# Side-chain swaps in a nanobody against a MazG-like protein

The starting design was a 113-residue nanobody (VHH), modelled against a bacterial NTP pyrophosphohydrolase MazG-like domain-containing protein. Everything said here about structures and binding comes from computational prediction, not measurement.

Target sequence: MTGNEYQVLAMRTCSITEDPEAKLRHGVFGLASEAGEVSGIFQKVYQGHELDIDHVVKECGDCLWMIAEILDTLDIELEECMEMNISKLKARYPDGFEPEKSLHRKVGDV

Starting nanobody: EVQLVESGGGVVQPGGSLRLSCVASRITYELGAMAWYRQTPGNQRDWLATIRKSGTTGYADSVKGRFTVSRDNAKNTVYLQMNSLRPEDTALYYCRDIPNDYWGQGTLVTVSS

The two are predicted to dock like this:
């Protein structure tokens, strides 16, 4: 499954109207809420509970759904967002994509 | 910077029709999702219709069945066909470039007998 295929399938379950304000609010506040669910799992681990990896993966999936909705509202493909982020990472950490250079990373690189 | 210009507003009688145009100039990218809004004095802008670059559309309940949004990507133009106009449709109509949050200056529509 590609990122763009995921976005198409995920957005089939979106019942929000095409009102950009309503859809964007739902995605942005939903992402914050789902990120809170992820951190809540790890708060329970600090309290002595077992780590539930399946729950972590499911909540990360809900974060991805909200990201897909935000990008869908803006008419941006998920893979476009991913490629922009990789380009940023390559500029900041050029040695991280070249194994021989990863041991000599420059201090202060953004 | 992209400049959006609405046109086609005017004075019509109830039951009449108008077609609004929104032309994007100085654009250096492919237009994404575009939307139409309207505003009456003292009120917030109301969303009316969205059209995605794919051609997928959505409408506010207040205009569904009366208004149709369309686009011509070769001309960087979005249209709003308004039929069965009512006095409550009197407003300043705006188009919006959703991804970049650019707005036009608006075109006035007045529906009165």

Residues are numbered sequentially along each chain, without an antibody numbering scheme.

The nanobody sat across two acidic stretches of the target. At the first, its framework Trp47 lay against Glu18, Asp19 and Pro20, while Thr50 of CDR2 hydrogen-bonded to the Glu18 backbone and Ile98 of CDR3 rested on Pro20. Target Glu21 made a hydrogen bond with the binder's Tyr37 and a salt bridge with its Arg96.

At the second stretch, Ala33 of CDR1 lay against target Asp75 and hydrogen-bonded to it through the backbone. Arg52 of CDR2 linked the two stretches with salt bridges to target Glu18 and Asp72. Each mutant below was built on the running best and compared with it.

## Arg96Phe

Our calculations indicated that Arg96Phe disfavored complex formation. Phenylalanine cannot replace the salt bridge from this CDR3 arginine to target Glu21, and the mutant had no reliable pose. The likely cost was leaving a carboxylate without its partner.

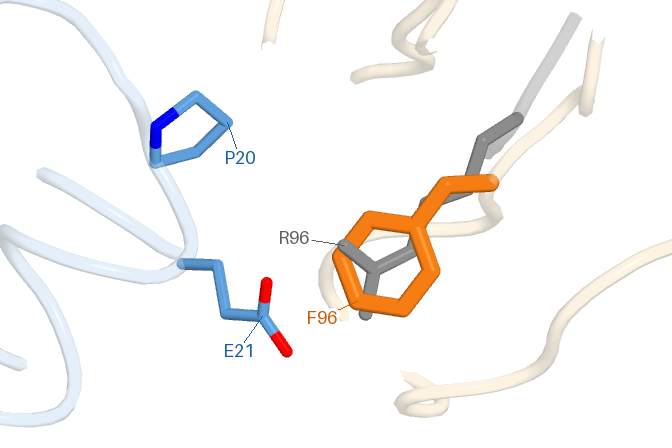
Arg96Phe near target Pro20 and Glu21, with the old side chain in gray, the new one in orange and target residues in blue. The close-ups each come from a single predicted structure, whose polar contacts are dashed; some don't hold up in repeat predictions, and the text doesn't count them.

## Ala35Leu

Ala35Leu was predicted to make the binder far less potent than the running best. The CDR1 alanine had only grazed target Pro20, and the mutant could not be placed with confidence. A light contact need not mean spare room, and leucine may have been too large.

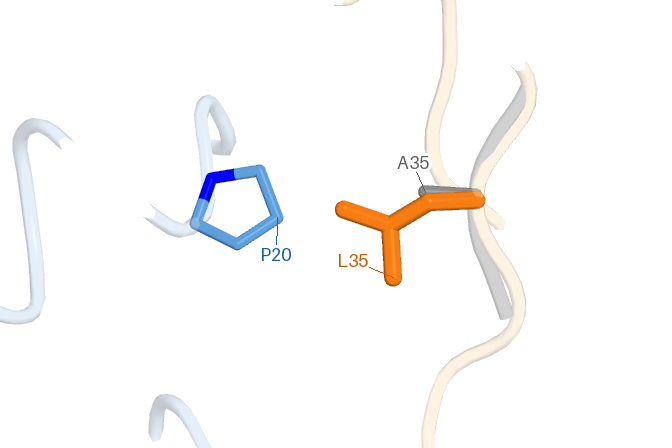
Ala35Leu overlaid on the earlier design's pose, beside target Pro20.

## Lys53Tyr

The Lys53Tyr variant was expected to bind less tightly than the running best. This CDR2 lysine made only glancing contact with target Asp75, and no dependable pose emerged with tyrosine. Losing a positive charge near an acidic surface may have mattered.

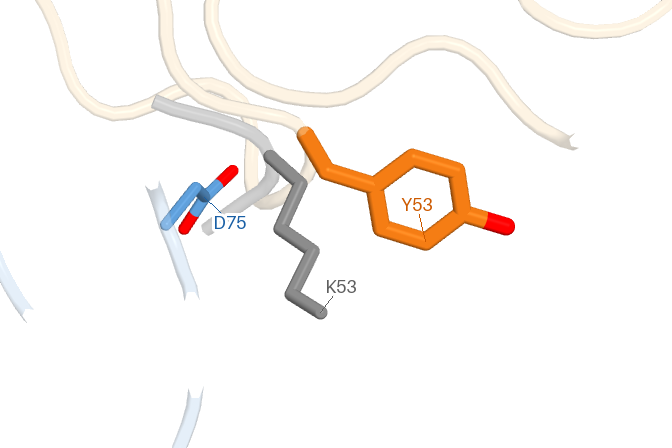
Lys53Tyr beside target Asp75.

## Arg52Tyr

In our calculations, Arg52Tyr strongly disfavored the complex. Besides its salt bridges, the arginine had packed against target Asp72 and hydrogen-bonded to its backbone, despite the like charge of target Lys23 nearby. The mutant's placement was uncertain, plausibly because a rigid, neutral ring could not satisfy the carboxylates. The starting design remained the running best.

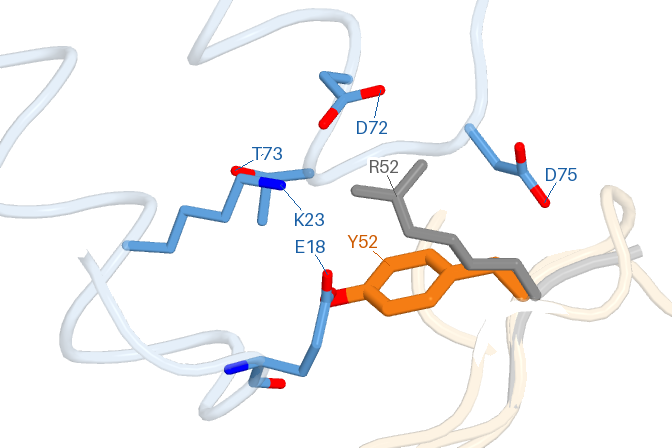
Arg52Tyr overlaid on the earlier design's pose, among target Glu18, Lys23, Asp72, Thr73 and Asp75.

## Ile98Val

Ile98Val was predicted to make the binder more potent. Both side chains packed against target Pro20, so the contacts did not explain the gain. Valine is one carbon smaller and may have fitted the proline ring more comfortably. This mutant became the running best.

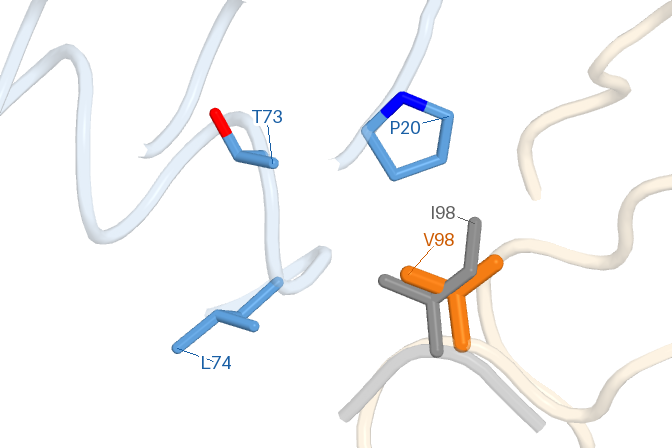
Ile98Val near target Pro20, Thr73 and Leu74.

## Thr50Ile

The Thr50Ile variant was expected to bind less tightly than the running best. Isoleucine keeps threonine's branched shape but lacks the hydroxyl for a hydrogen bond to the target's Glu18 backbone. Without a trustworthy pose, the cause remained open. Threonine was retained.

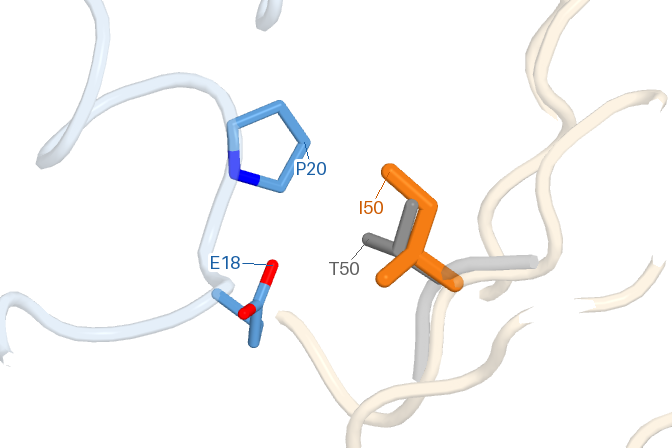
Thr50Ile near target Glu18 and Pro20.

## Gly58His

The calculations indicated that Gly58His strongly disfavored complex formation. This CDR2 glycine had just brushed target Glu18. The histidine mutant gave no convincing pose, so its contacts could not explain the drop, and it was set aside.

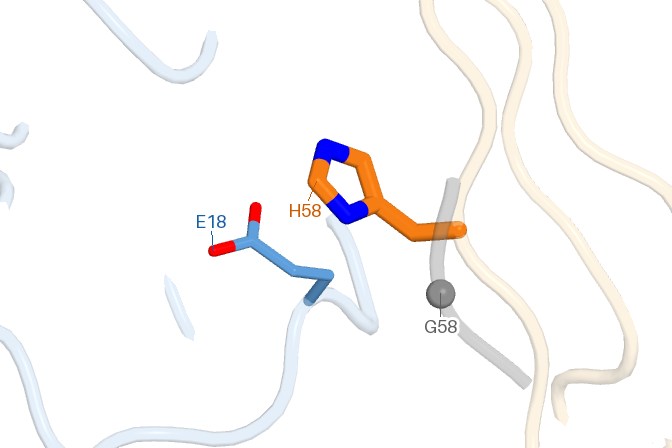
Gly58His beside target Glu18.

## Pro99Ala and Asn100Arg

Together, Pro99Ala and Asn100Arg were predicted to raise potency. In CDR3, alanine lay against target Leu74 as proline had, and neither residue at position 100 touched the target consistently. A more flexible loop or added positive charge might have helped, but neither swap was tested alone. Both were carried forward.

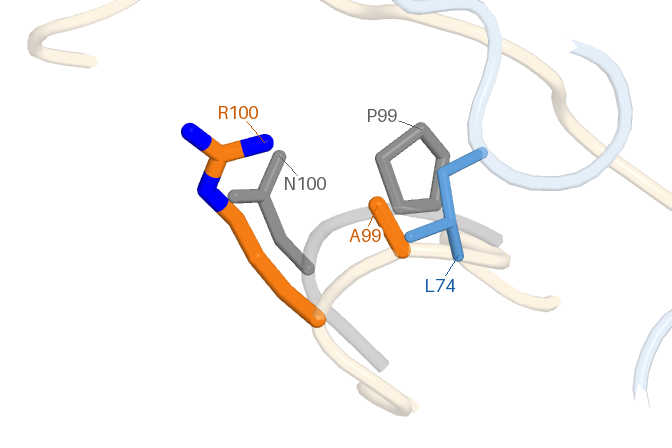
Pro99Ala and Asn100Arg, with target Leu74.

## Gly32Arg

The Gly32Arg variant was expected to bind more tightly than the running best. The CDR1 glycine had scarcely reached target Asp75. Arginine hydrogen-bonded to the Asp75 backbone, packed along Asp75 and Ile76, and formed a salt bridge with Glu80.

Arginine's long aliphatic stem can lie along a surface while its charged tip reaches a more distant acid. That combination probably explained the gain, and this mutant became the running best.

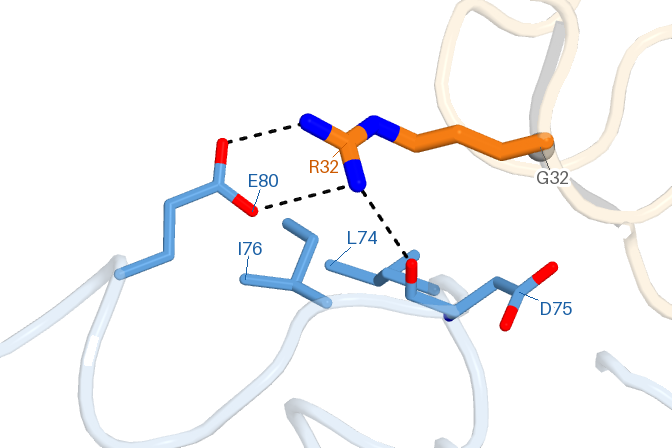
Gly32Arg near target Leu74, Asp75, Ile76 and Glu80.

## Arg52Lys

Our calculations indicated that Arg52Lys favored complex formation. Lysine kept the salt bridge to target Asp72, still packed on Asp75 as arginine had in the running best, and remained near Lys23. It gave up the Glu18 salt bridge and the hydrogen bond to the Asp72 backbone.

The contacts alone therefore did not account for the improvement, though a slimmer cation may have fitted better. The swap was kept.

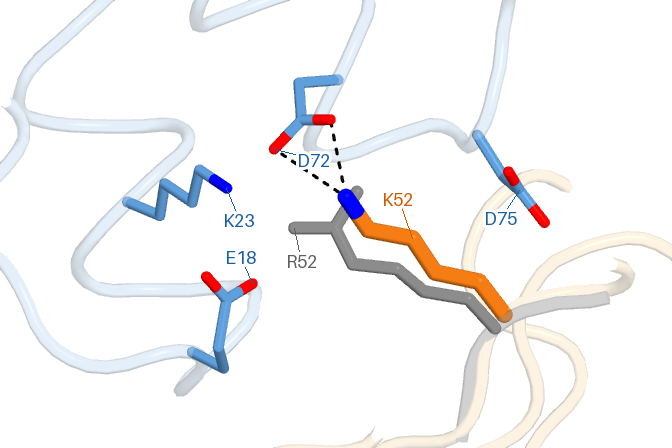
Arg52Lys among target Glu18, Lys23, Asp72 and Asp75.

## Lys52Ser

Lys52Ser was predicted to lower potency. Serine escaped the like charge of target Lys23, but it lost the Asp72 salt bridge and hardly reached Asp75. The binder's Thr50 also lost its hydrogen bond to Glu18. Taken with the tyrosine result, this suggested that position 52 needed a long, positive side chain, and lysine stayed.

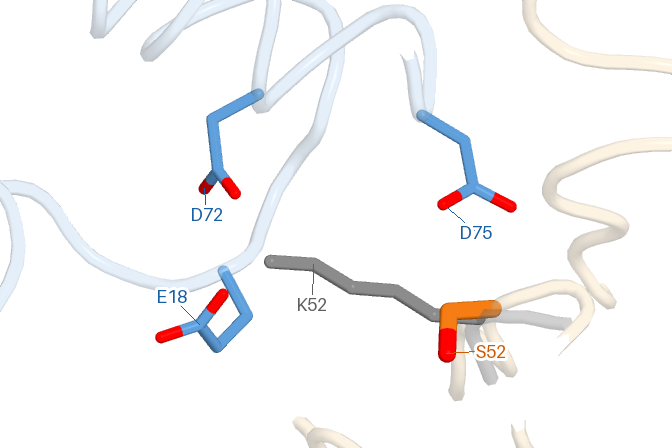
Lys52Ser near target Glu18, Asp72 and Asp75.

## Thr50Trp

The Thr50Trp variant was expected to bind less tightly than the running best. Tryptophan traded the hydrogen bond to the Glu18 backbone for packing against target Pro20 and Thr73. Meanwhile the binder's Lys53, which had come to rest against Asp75, lost that contact. The large ring may have pushed CDR2 out of position, and it was not kept.

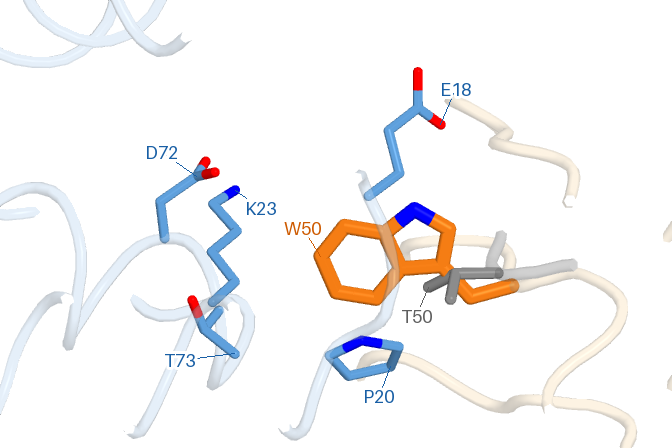
Thr50Trp among target Glu18, Pro20, Lys23, Asp72 and Thr73.

## Ala33His

By our calculations, Ala33His disfavored the complex. Histidine preserved the backbone hydrogen bond to target Asp75, reached Pro20 and hydrogen-bonded to the Thr73 backbone. However, alanine's packing on Asp75 disappeared, as did the bond between binder Thr50 and Glu18. The extra bulk may have shifted the interface, so alanine was retained.

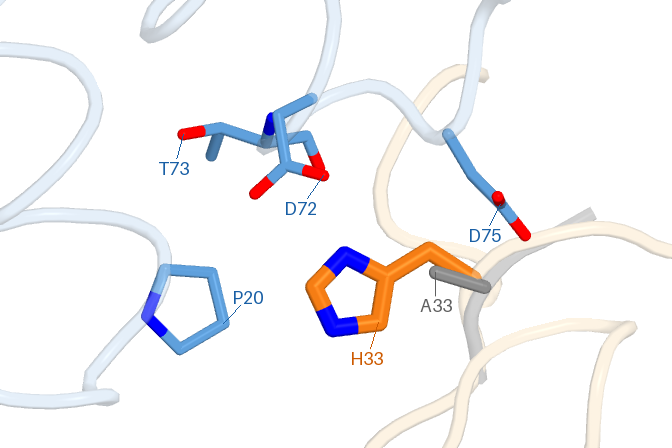
Ala33His near target Pro20, Asp72, Thr73 and Asp75.

## Tyr29Gly and Glu30Pro

Tyr29Gly with Glu30Pro was predicted to leave potency about unchanged. Neither CDR1 position made lasting contact with the target before or after, which probably explained why such drastic swaps were tolerated together. They were not carried forward.

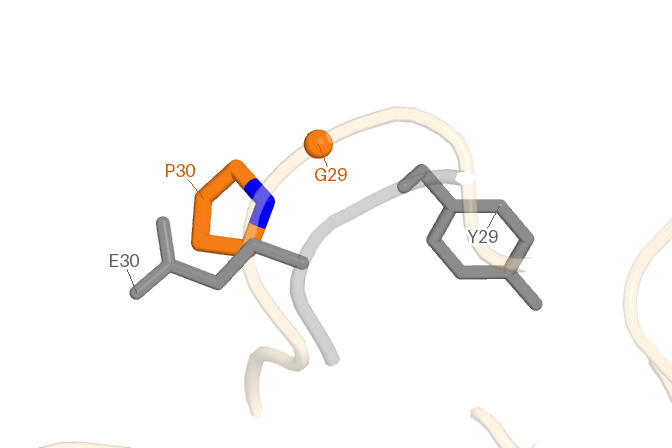
Tyr29Gly and Glu30Pro, with no target residue close enough to be drawn.

## Gly58Tyr

The Gly58Tyr variant was expected to bind about as well as the running best, which stayed unchanged. Tyrosine packed against target Glu18, which glycine had only skimmed. The binder's Lys52 gained a hydrogen bond to the Asp72 backbone while Thr50 lost its bond to Glu18, and these changes may have cancelled.

Histidine had fared much worse here in an earlier background, so a simple ban on large side chains would not fit both results.

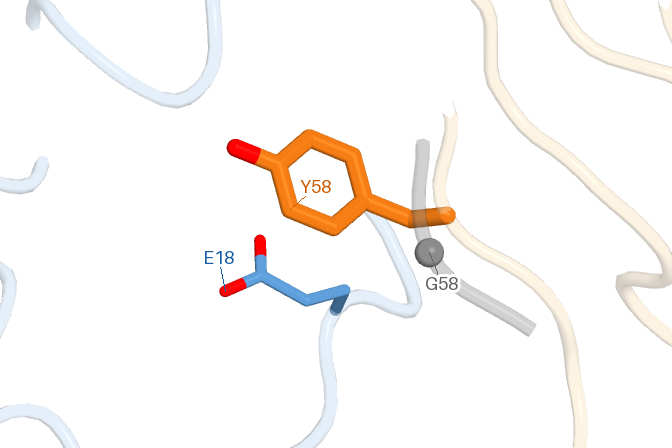
Gly58Tyr beside target Glu18.

## Thr50Ile

Our calculations indicated that Thr50Ile, made on the current running best, was roughly neutral toward complex formation. Isoleucine gave up the hydrogen bond to the Glu18 backbone and packed on target Pro20 instead.

The same swap had been unfavorable earlier. Perhaps the swaps adopted since then held the binder well enough to make that bond dispensable. With no gain, threonine stayed.

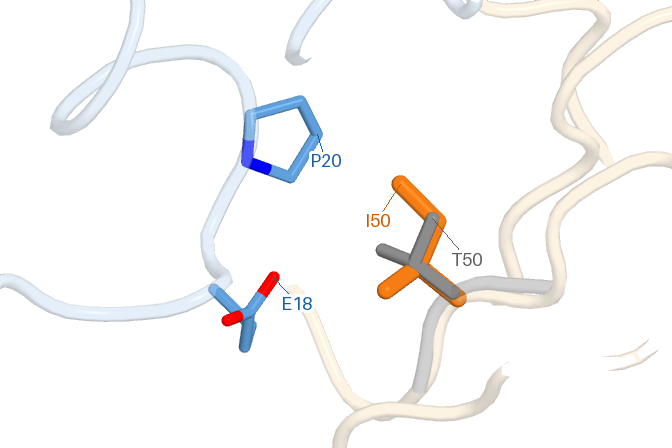
Thr50Ile between target Glu18 and Pro20.

## Ala33Ile

Ala33Ile was predicted to make the binder less potent. Isoleucine kept alanine's packing and backbone hydrogen bond with target Asp75 and added contact with Leu74. Elsewhere, binder Thr50 lost its bond to Glu18, Lys53 no longer packed on Asp75, and Ala99 came away from Leu74. As with histidine, a larger residue here seemed to unseat its neighbors, and the swap was dropped.

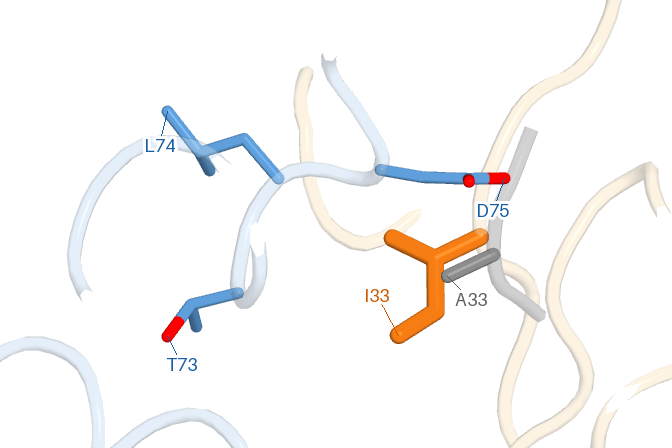
Ala33Ile near target Thr73, Leu74 and Asp75.

## The resulting design

The best design overall carried Gly32Arg, Arg52Lys, Ile98Val, Pro99Ala and Asn100Arg. It was predicted to bind far better than the starting nanobody, although its modelled interface was only moderately confident.

Final nanobody: EVQLVESGGGVVQPGGSLRLSCVASRITYELRAMAWYRQTPGNQRDWLATIKKSGTTGYADSVKGRFTVSRDNAKNTVYLQMNSLRPEDTALYYCRDVARDYWGQGTLVTVSS

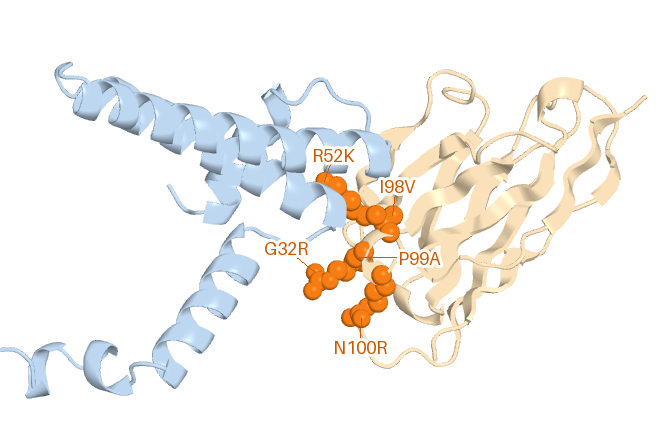
The whole final complex, with the target in pale blue, the binder in pale orange and side chains that differ from the start as orange spheres.

## What this target wants from a binder

The predictions favored long, positive side chains facing the target's acids: binder Arg32 toward Glu80, Lys52 toward Asp72, and Arg96 toward Glu21. Target Asp75 served as a hub, with binder Arg32, Ala33 and Lys53 all packing against it and making hydrogen bonds that involved backbone atoms.

Between these polar anchors, the models favored compact nonpolar residues, with Val98 on target Pro20, Ala99 on Leu74, and alanine at positions 33 and 35. Framework Trp47 covered target Glu18 through Pro20, though it was never varied. Thr50 suited the Glu18 backbone, but isoleucine did about as well in the final background.

The predictions argued against replacing the positive residues at 52, 53 or 96 with neutral ones, against enlarging 33 or 35, and against tryptophan at 50 or histidine at 58. Added contacts were most useful when they extended the interface, as Arg32 did, while leaving the neighboring contacts in place.